Biochemist: The target is NMDA receptor-regulated 1-like protein.

Target sequence: MRDLEGYRETRYQLLQLRPTQRASWIGYAIAYHLLKDYDMALKLLEEFRQTQQVPPNKIDYEYSELILYQNQVMREADLFQESLEHIETYEKQICDKLLVEEIKGEMLLKLGRLKEASEVFRNLIDRNAENWCYYEGLEKALQLHSLRCFPPMVTSGAPTYDFKLFR

Starting minibinder: MSREQLIRLLRYVFKGVVEENGLPQSVFEYYWNELIREFETSDESDEEIVLRVLLDFFEIVGLSEEERRRLMRVLGVN

Predicted structure:
Amino acid sequence: MRDLEGYRETRYQLLQLRPTQRASWIGYAIAYHLLKDYDMALKLLEEFRQTQQVPPNKIDYEYSELILYQNQVMREADLFQESLEHIETYEKQICDKLLVEEIKGEMLLKLGRLKEASEVFRNLIDRNAENWCYYEGLEKALQLHSLRCFPPMVTSGAPTYDFKLFR
Amino acid sequence: MSREQLIRLLRYVFKGVVEENGLPQSVFEYYWNELIREFETSDESDEEIVLRVLLDFFEIVGLSEEERRRLMRVLGVN
């Protein structure tokens, strides 16, 4: 049985030592995340993010990855509204623009904003009609039956679904 | 979290800490190879593997003996 209270105290003491190592903060955040202590993981990630000095007009891949990881922890913690607001706040600094739209669609589904979700997934399908996850998202947004109604588009010979229901 | 994402994050952590502390490249190589070996051979979940490898690595980062013991107890790793 894990001693969660002792773990939190140890991590607090480490933060009081004020480690100067950027990578150690991420390492501790990963540990909290994997132990399902989302509050502590998010606190570490936000404090680390605030120490970053990213020029306003510079593309910084590491900063983009940090923002995406922070958002992923929010999503795993079921903080759907916070995740959506977070991605919208930082999307101009995220390199992977397609992933931004994927996250928005998923969060809109979780929040029950189905009309907005359907629009996001339709746009994603227009960009890549071969990604079955987007059809599953659209099906959920339109409250249709399971993804097994979306045939694969590959040469495997799988059946083809009538897509006019989604237009 | 995918295994690929965990590997990328941990590469960043191992490399960053090694460079910031002026440690030999062999420290990075040891923990990187240990992580890969564990993913290929261990029956543990990816979470358990990552937590064990991170804990061992943090010992190198210079946690006090007391801090290390507390962390190991919380994580359930020896």

Structural biologist: However plausible they seem, the structures and binding effects here are all computed, not measured.

Biochemist: What does F58G do to the binder's affinity for the target?

Structural biologist: It lowers the predicted affinity. F58, in the binder's third helix, rests against target G27 and Y28, and with glycine there is no reliable pose. The ring probably fills the space over G27, which has no side chain. The starting design remains the incumbent.

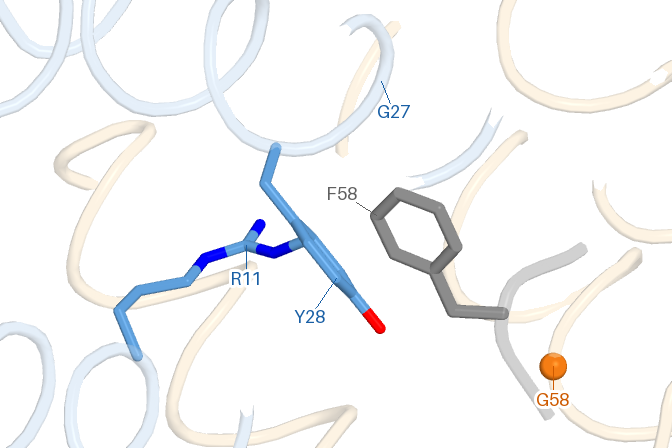
F58G beside target R11, G27 and Y28, with the old side chain gray, the new residue orange and target residues blue. The close-ups each come from a single predicted structure, whose polar contacts are dashed; the text counts only contacts that most of the models share.

Biochemist: Characterise the effect of V50G on binding.

Structural biologist: Very favourable: predicted binding improves greatly. Valine in helix 3 leans on target L34, which glycine only grazes. The binder repositions, bringing its M1 against L34, while its Y12 gains packing and a backbone hydrogen bond with target R22. Removing bulk may let it seat better. This variant becomes the incumbent.

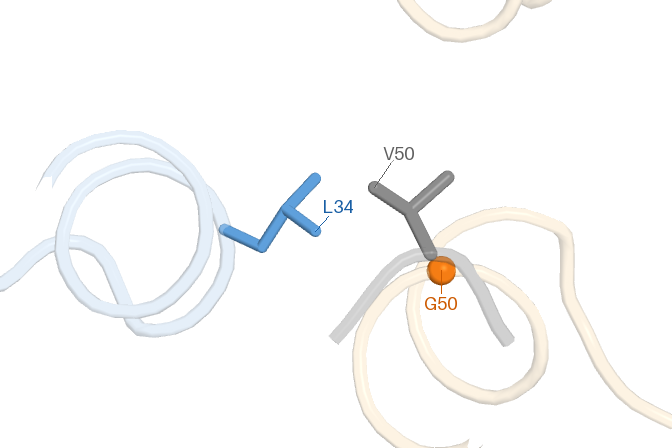
V50G with target L34.

Biochemist: Does G62E give the target a stronger partner than the incumbent?

Structural biologist: No, an equivalent one is predicted, so glycine stays. G62 brushes target P19, whereas glutamate finds no lasting contact. The pose moves, and binder Y12 loses its hydrogen bond to target R22. Binder L63 and L71 also leave target P19 and Y28, respectively, at no evident cost.

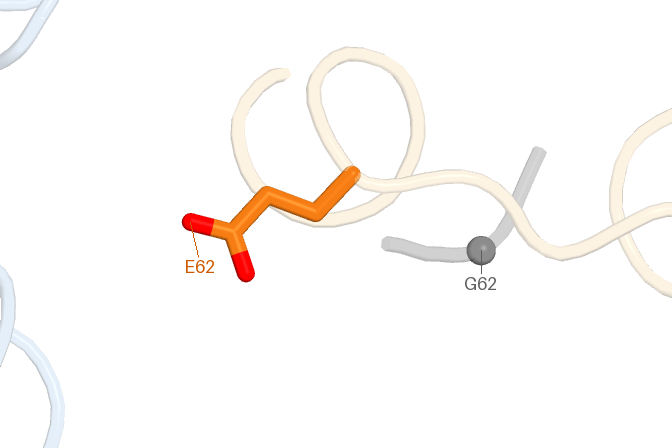
The binder's G62E swap.

Biochemist: Would L9E leave the binder binding any differently?

Structural biologist: Yes, far more weakly in the prediction. L9, in helix 1, sits against target I30 and Y69, and the glutamate variant has no dependable pose. Burying a charge against those largely nonpolar side chains is probably costly. Leucine stays.

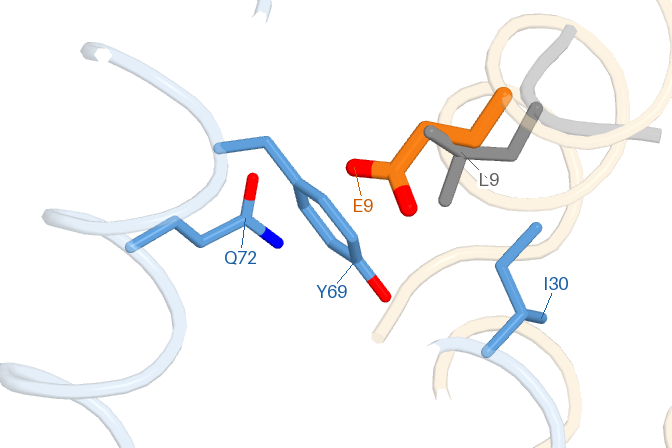
L9E with target I30, Y69 and Q72.

Biochemist: What does G50N do to affinity?

Structural biologist: It sharply lowers the computed affinity. Glycine's light touch on target L34 gives way to a complex that cannot be placed with confidence. Both nonpolar valine and polar asparagine fare much worse than glycine, suggesting that size is the problem. G50 is kept.

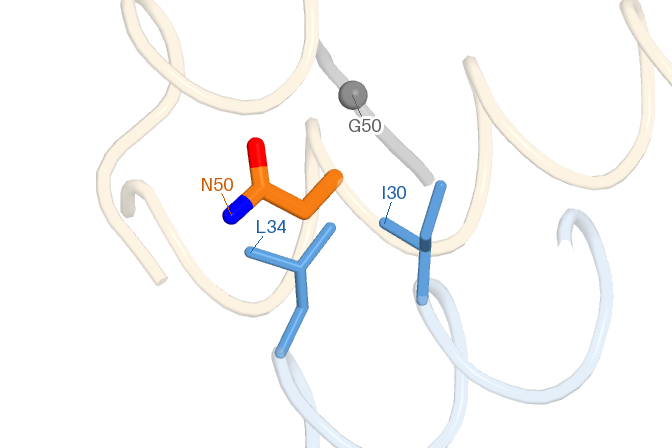
G50N with target I30 and L34.

Biochemist: How would you characterise R73L?

Structural biologist: Neutral: predicted binding is unaltered. Neither side chain at this helix 4 position holds a target contact, which may explain why the charge is dispensable. Binder L63 slips off target P19, and the incumbent stands.

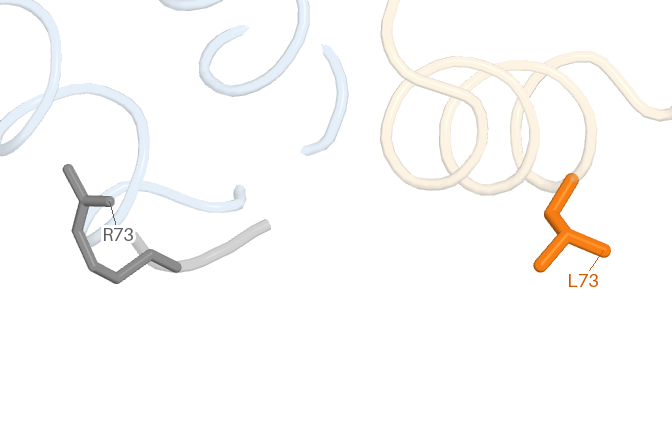
The binder's R73L swap.

Biochemist: Does L51R make a stronger partner?

Structural biologist: No, a much weaker one is predicted. From helix 3, L51 nestles among target A31, L34 and L35, while arginine yields no reliable pose. That hydrophobic patch probably cannot accommodate a long, charged side chain. Leucine is retained.

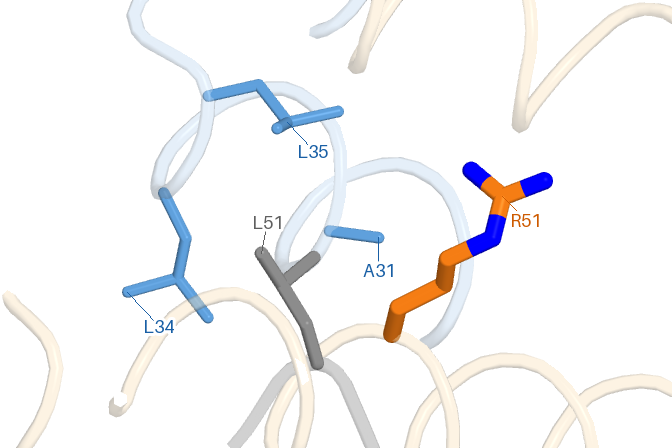
L51R with target A31, L34 and L35.

Biochemist: Would V27I bind any differently from the incumbent?

Structural biologist: No, essentially no differently, as modelled. Valine in helix 2 meets target L14, while isoleucine only skims target T10 and Q13. Binder E34 picks up target Y7, and binder L63 trades target P19 for S24. These changes may cancel out, and valine stays.

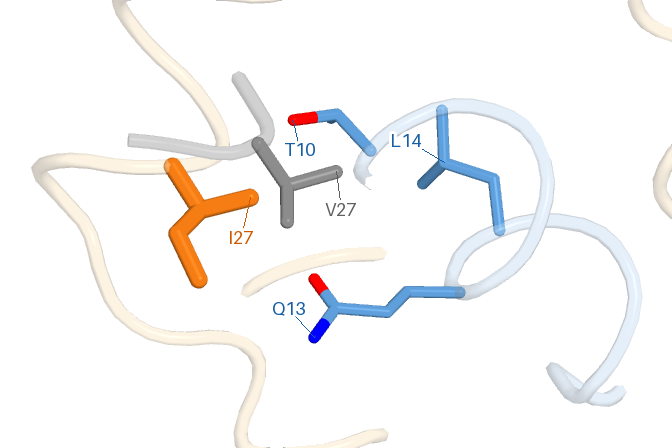
V27I with target T10, Q13 and L14.

Biochemist: What does Y12R do to affinity?

Structural biologist: It lowers predicted affinity greatly. The helix 1 tyrosine lies against target R22, I26 and E62, with a backbone hydrogen bond to R22. Arginine instead forms a salt bridge with target E65, and the binder shifts, its L63 and L71 losing target P19 and Y28. The ion pair apparently cannot replace the ring's packing, so tyrosine stays.

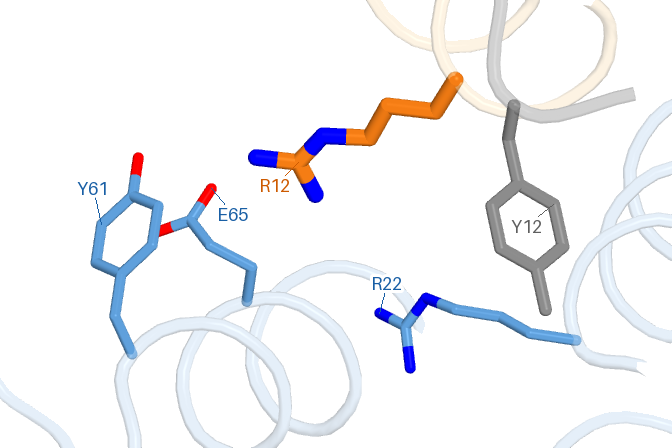
Y12R with target R22, Y61 and E65.

Biochemist: Characterise the effect of L71F.

Structural biologist: Very unfavourable: modelled binding suffers badly. L71, in helix 4, contacts target W25 and Y28, and phenylalanine leaves the pose uncertain. Both residues are hydrophobic, so the ring's bulk or shape is the likelier problem. The swap is dropped.

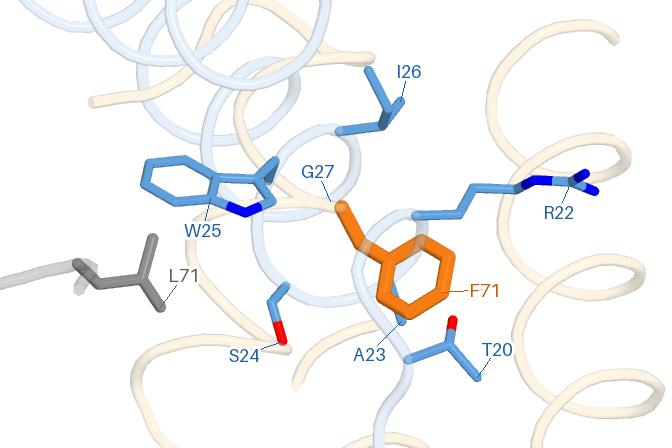
L71F near target residues including R22, S24 and W25.

Biochemist: Does R37L give the target a stronger partner?

Structural biologist: No, an equivalent one, by prediction. This helix 2 position has no persistent target contact with either residue, so its chemistry probably matters little to the interface. Binder L63 again loses target P19, and the incumbent is unchanged.

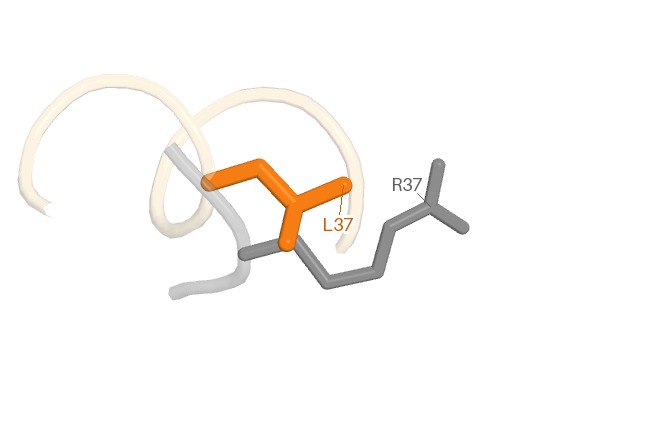
The binder's R37L swap.

Biochemist: Would V74A bind any differently?

Structural biologist: Yes, it is expected to bind more strongly. Valine in helix 4 touches target W25 and E47, while alanine keeps no regular contact. Binder D56 gains a hydrogen bond to target Y7, though binder V13 and L71 lose target A23 and Y28. The smaller residue may ease the fit, but these mixed changes don't settle the cause. V74A joins V50G in the incumbent.

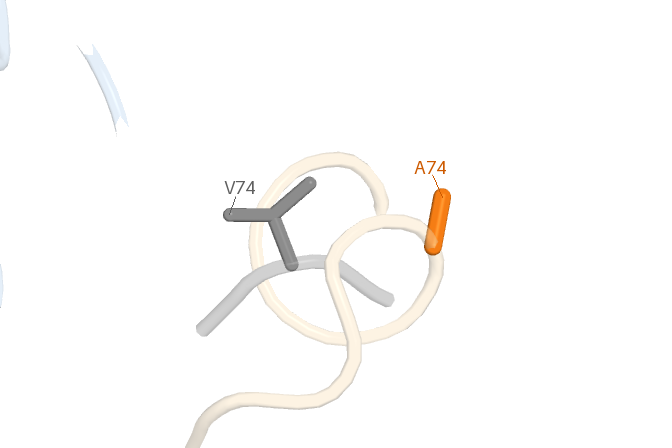
The binder's V74A swap.

Biochemist: What does Y12R do to affinity in this new incumbent?

Structural biologist: Predicted affinity again falls steeply. Here tyrosine rests on target R22 and I26, while arginine finds no stable partner. The pose changes, separating binder L9 from target I30 and breaking the bond between binder D56 and target Y7. Two backgrounds now suggest that the ring helps seat helix 1, and it stays.

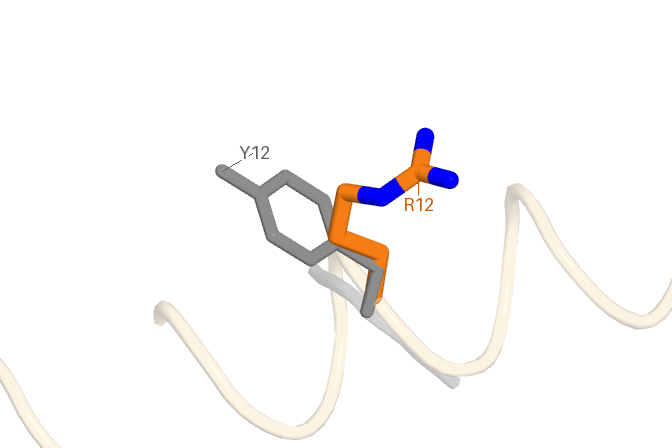
The binder's Y12R swap.

Biochemist: Characterise the effect of R68K.

Structural biologist: Unfavourable: computed binding suffers. Arginine in helix 4 has no sustained target contact, and lysine just reaches target Y28. Binder F14 and V27 both gain packing against target L14, so the contacts don't explain the decline. Arginine is kept.

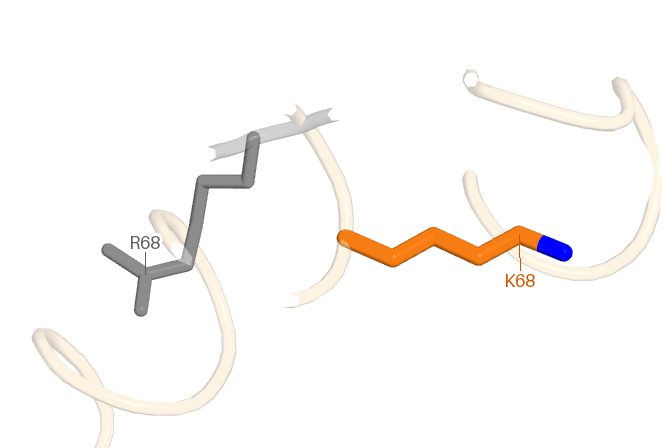
The binder's R68K swap.

Biochemist: Does W32F make a stronger partner than the incumbent?

Structural biologist: Yes, a stronger one is predicted. Neither ring at this helix 2 position consistently touches the target. The binder repositions, and its D56 loses the hydrogen bond to target Y7. Contacts don't account for the gain, though a smaller ring might alter how the helices fit together. W32F is carried forward.

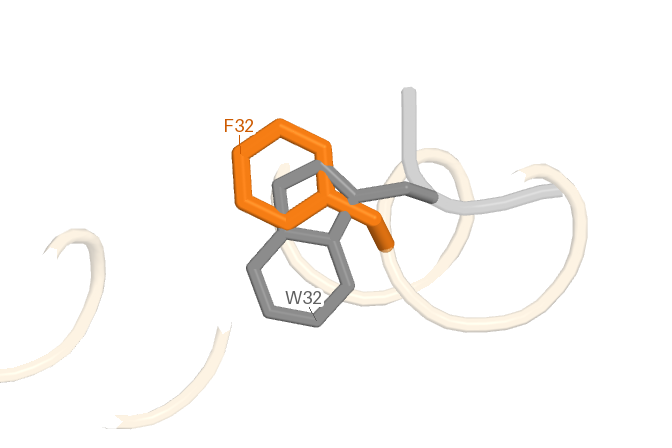
The binder's W32F swap.

Biochemist: Would Q5E bind any differently?

Structural biologist: Yes, much more weakly, as modelled. Glutamine in helix 1 hydrogen-bonds to target Q72, which glutamate scarcely reaches. The pose shifts, and binder V17 comes off target S24. Glutamate is similar in size but charged, and lacks the amide's hydrogen-bond donor; either difference could be responsible. Glutamine stays.

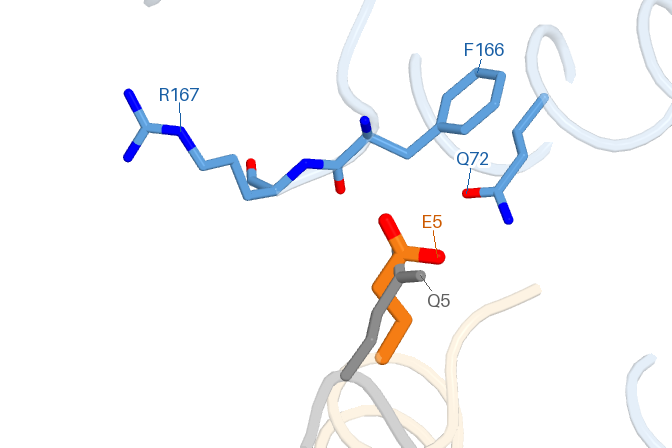
Q5E with target Q72, F166 and R167.

Biochemist: What does L6V do to affinity?

Structural biologist: It lowers the expected affinity severely. L6 reaches from helix 1 to target L34, and the valine variant has no trustworthy pose. Valine is shorter and less suited to helices, so it may lose that reach or unsettle the helix. Leucine stays.

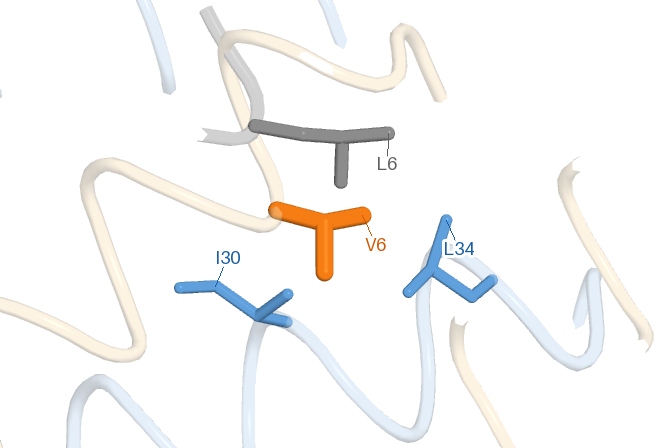
L6V with target I30 and L34.

Biochemist: Which design ranks best overall?

Structural biologist: The incumbent carrying W32F, V50G and V74A. It has a confidently modelled interface and is predicted to bind far better than the starting design.

Its sequence: MSREQLIRLLRYVFKGVVEENGLPQSVFEYYFNELIREFETSDESDEEIGLRVLLDFFEIVGLSEEERRRLMRALGVN

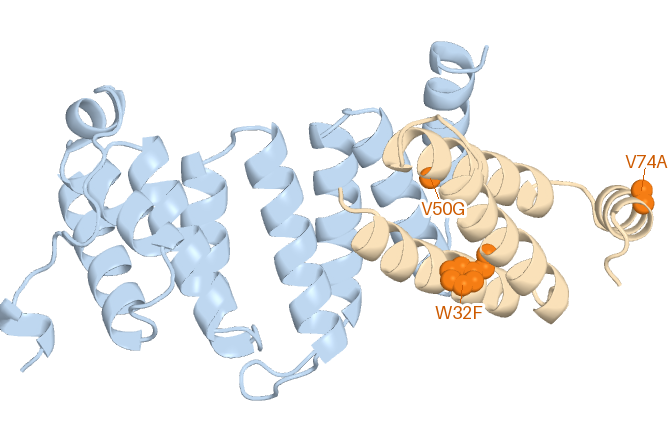
The final complex, with the target pale blue, the binder pale orange and side chains that differ from the start as orange spheres.

Biochemist: What does this target want from a binder?

Structural biologist: The predictions favour a hydrophobic face, built from binder helices 1 and 3, against the target helix running through I26, I30 and L34. On the binder, that means leucines at 6, 9 and 51, tyrosine at 12 and phenylalanine at 58. Binder L10, V13, V17 and L54 complete the face, though no variant tests them.

Polar contacts border that patch. Binder position 5 favours glutamine over glutamate opposite target Q72. The final model also pairs binder R8 with target E65 and binder E47 with target K36, while binder E20 hydrogen-bonds to the target backbone from R22 to S24; these three are also untested.

Smaller residues are favoured at three binder positions: glycine at 50, alanine at 74 and phenylalanine rather than tryptophan at 32. The predictions argue against glutamate at 9, arginine at 12 or 51, shortening 6 or 58, enlarging 50 or 71, and lysine at 68. They reward a well-fitted hydrophobic face, and an added contact alone does not assure better predicted binding.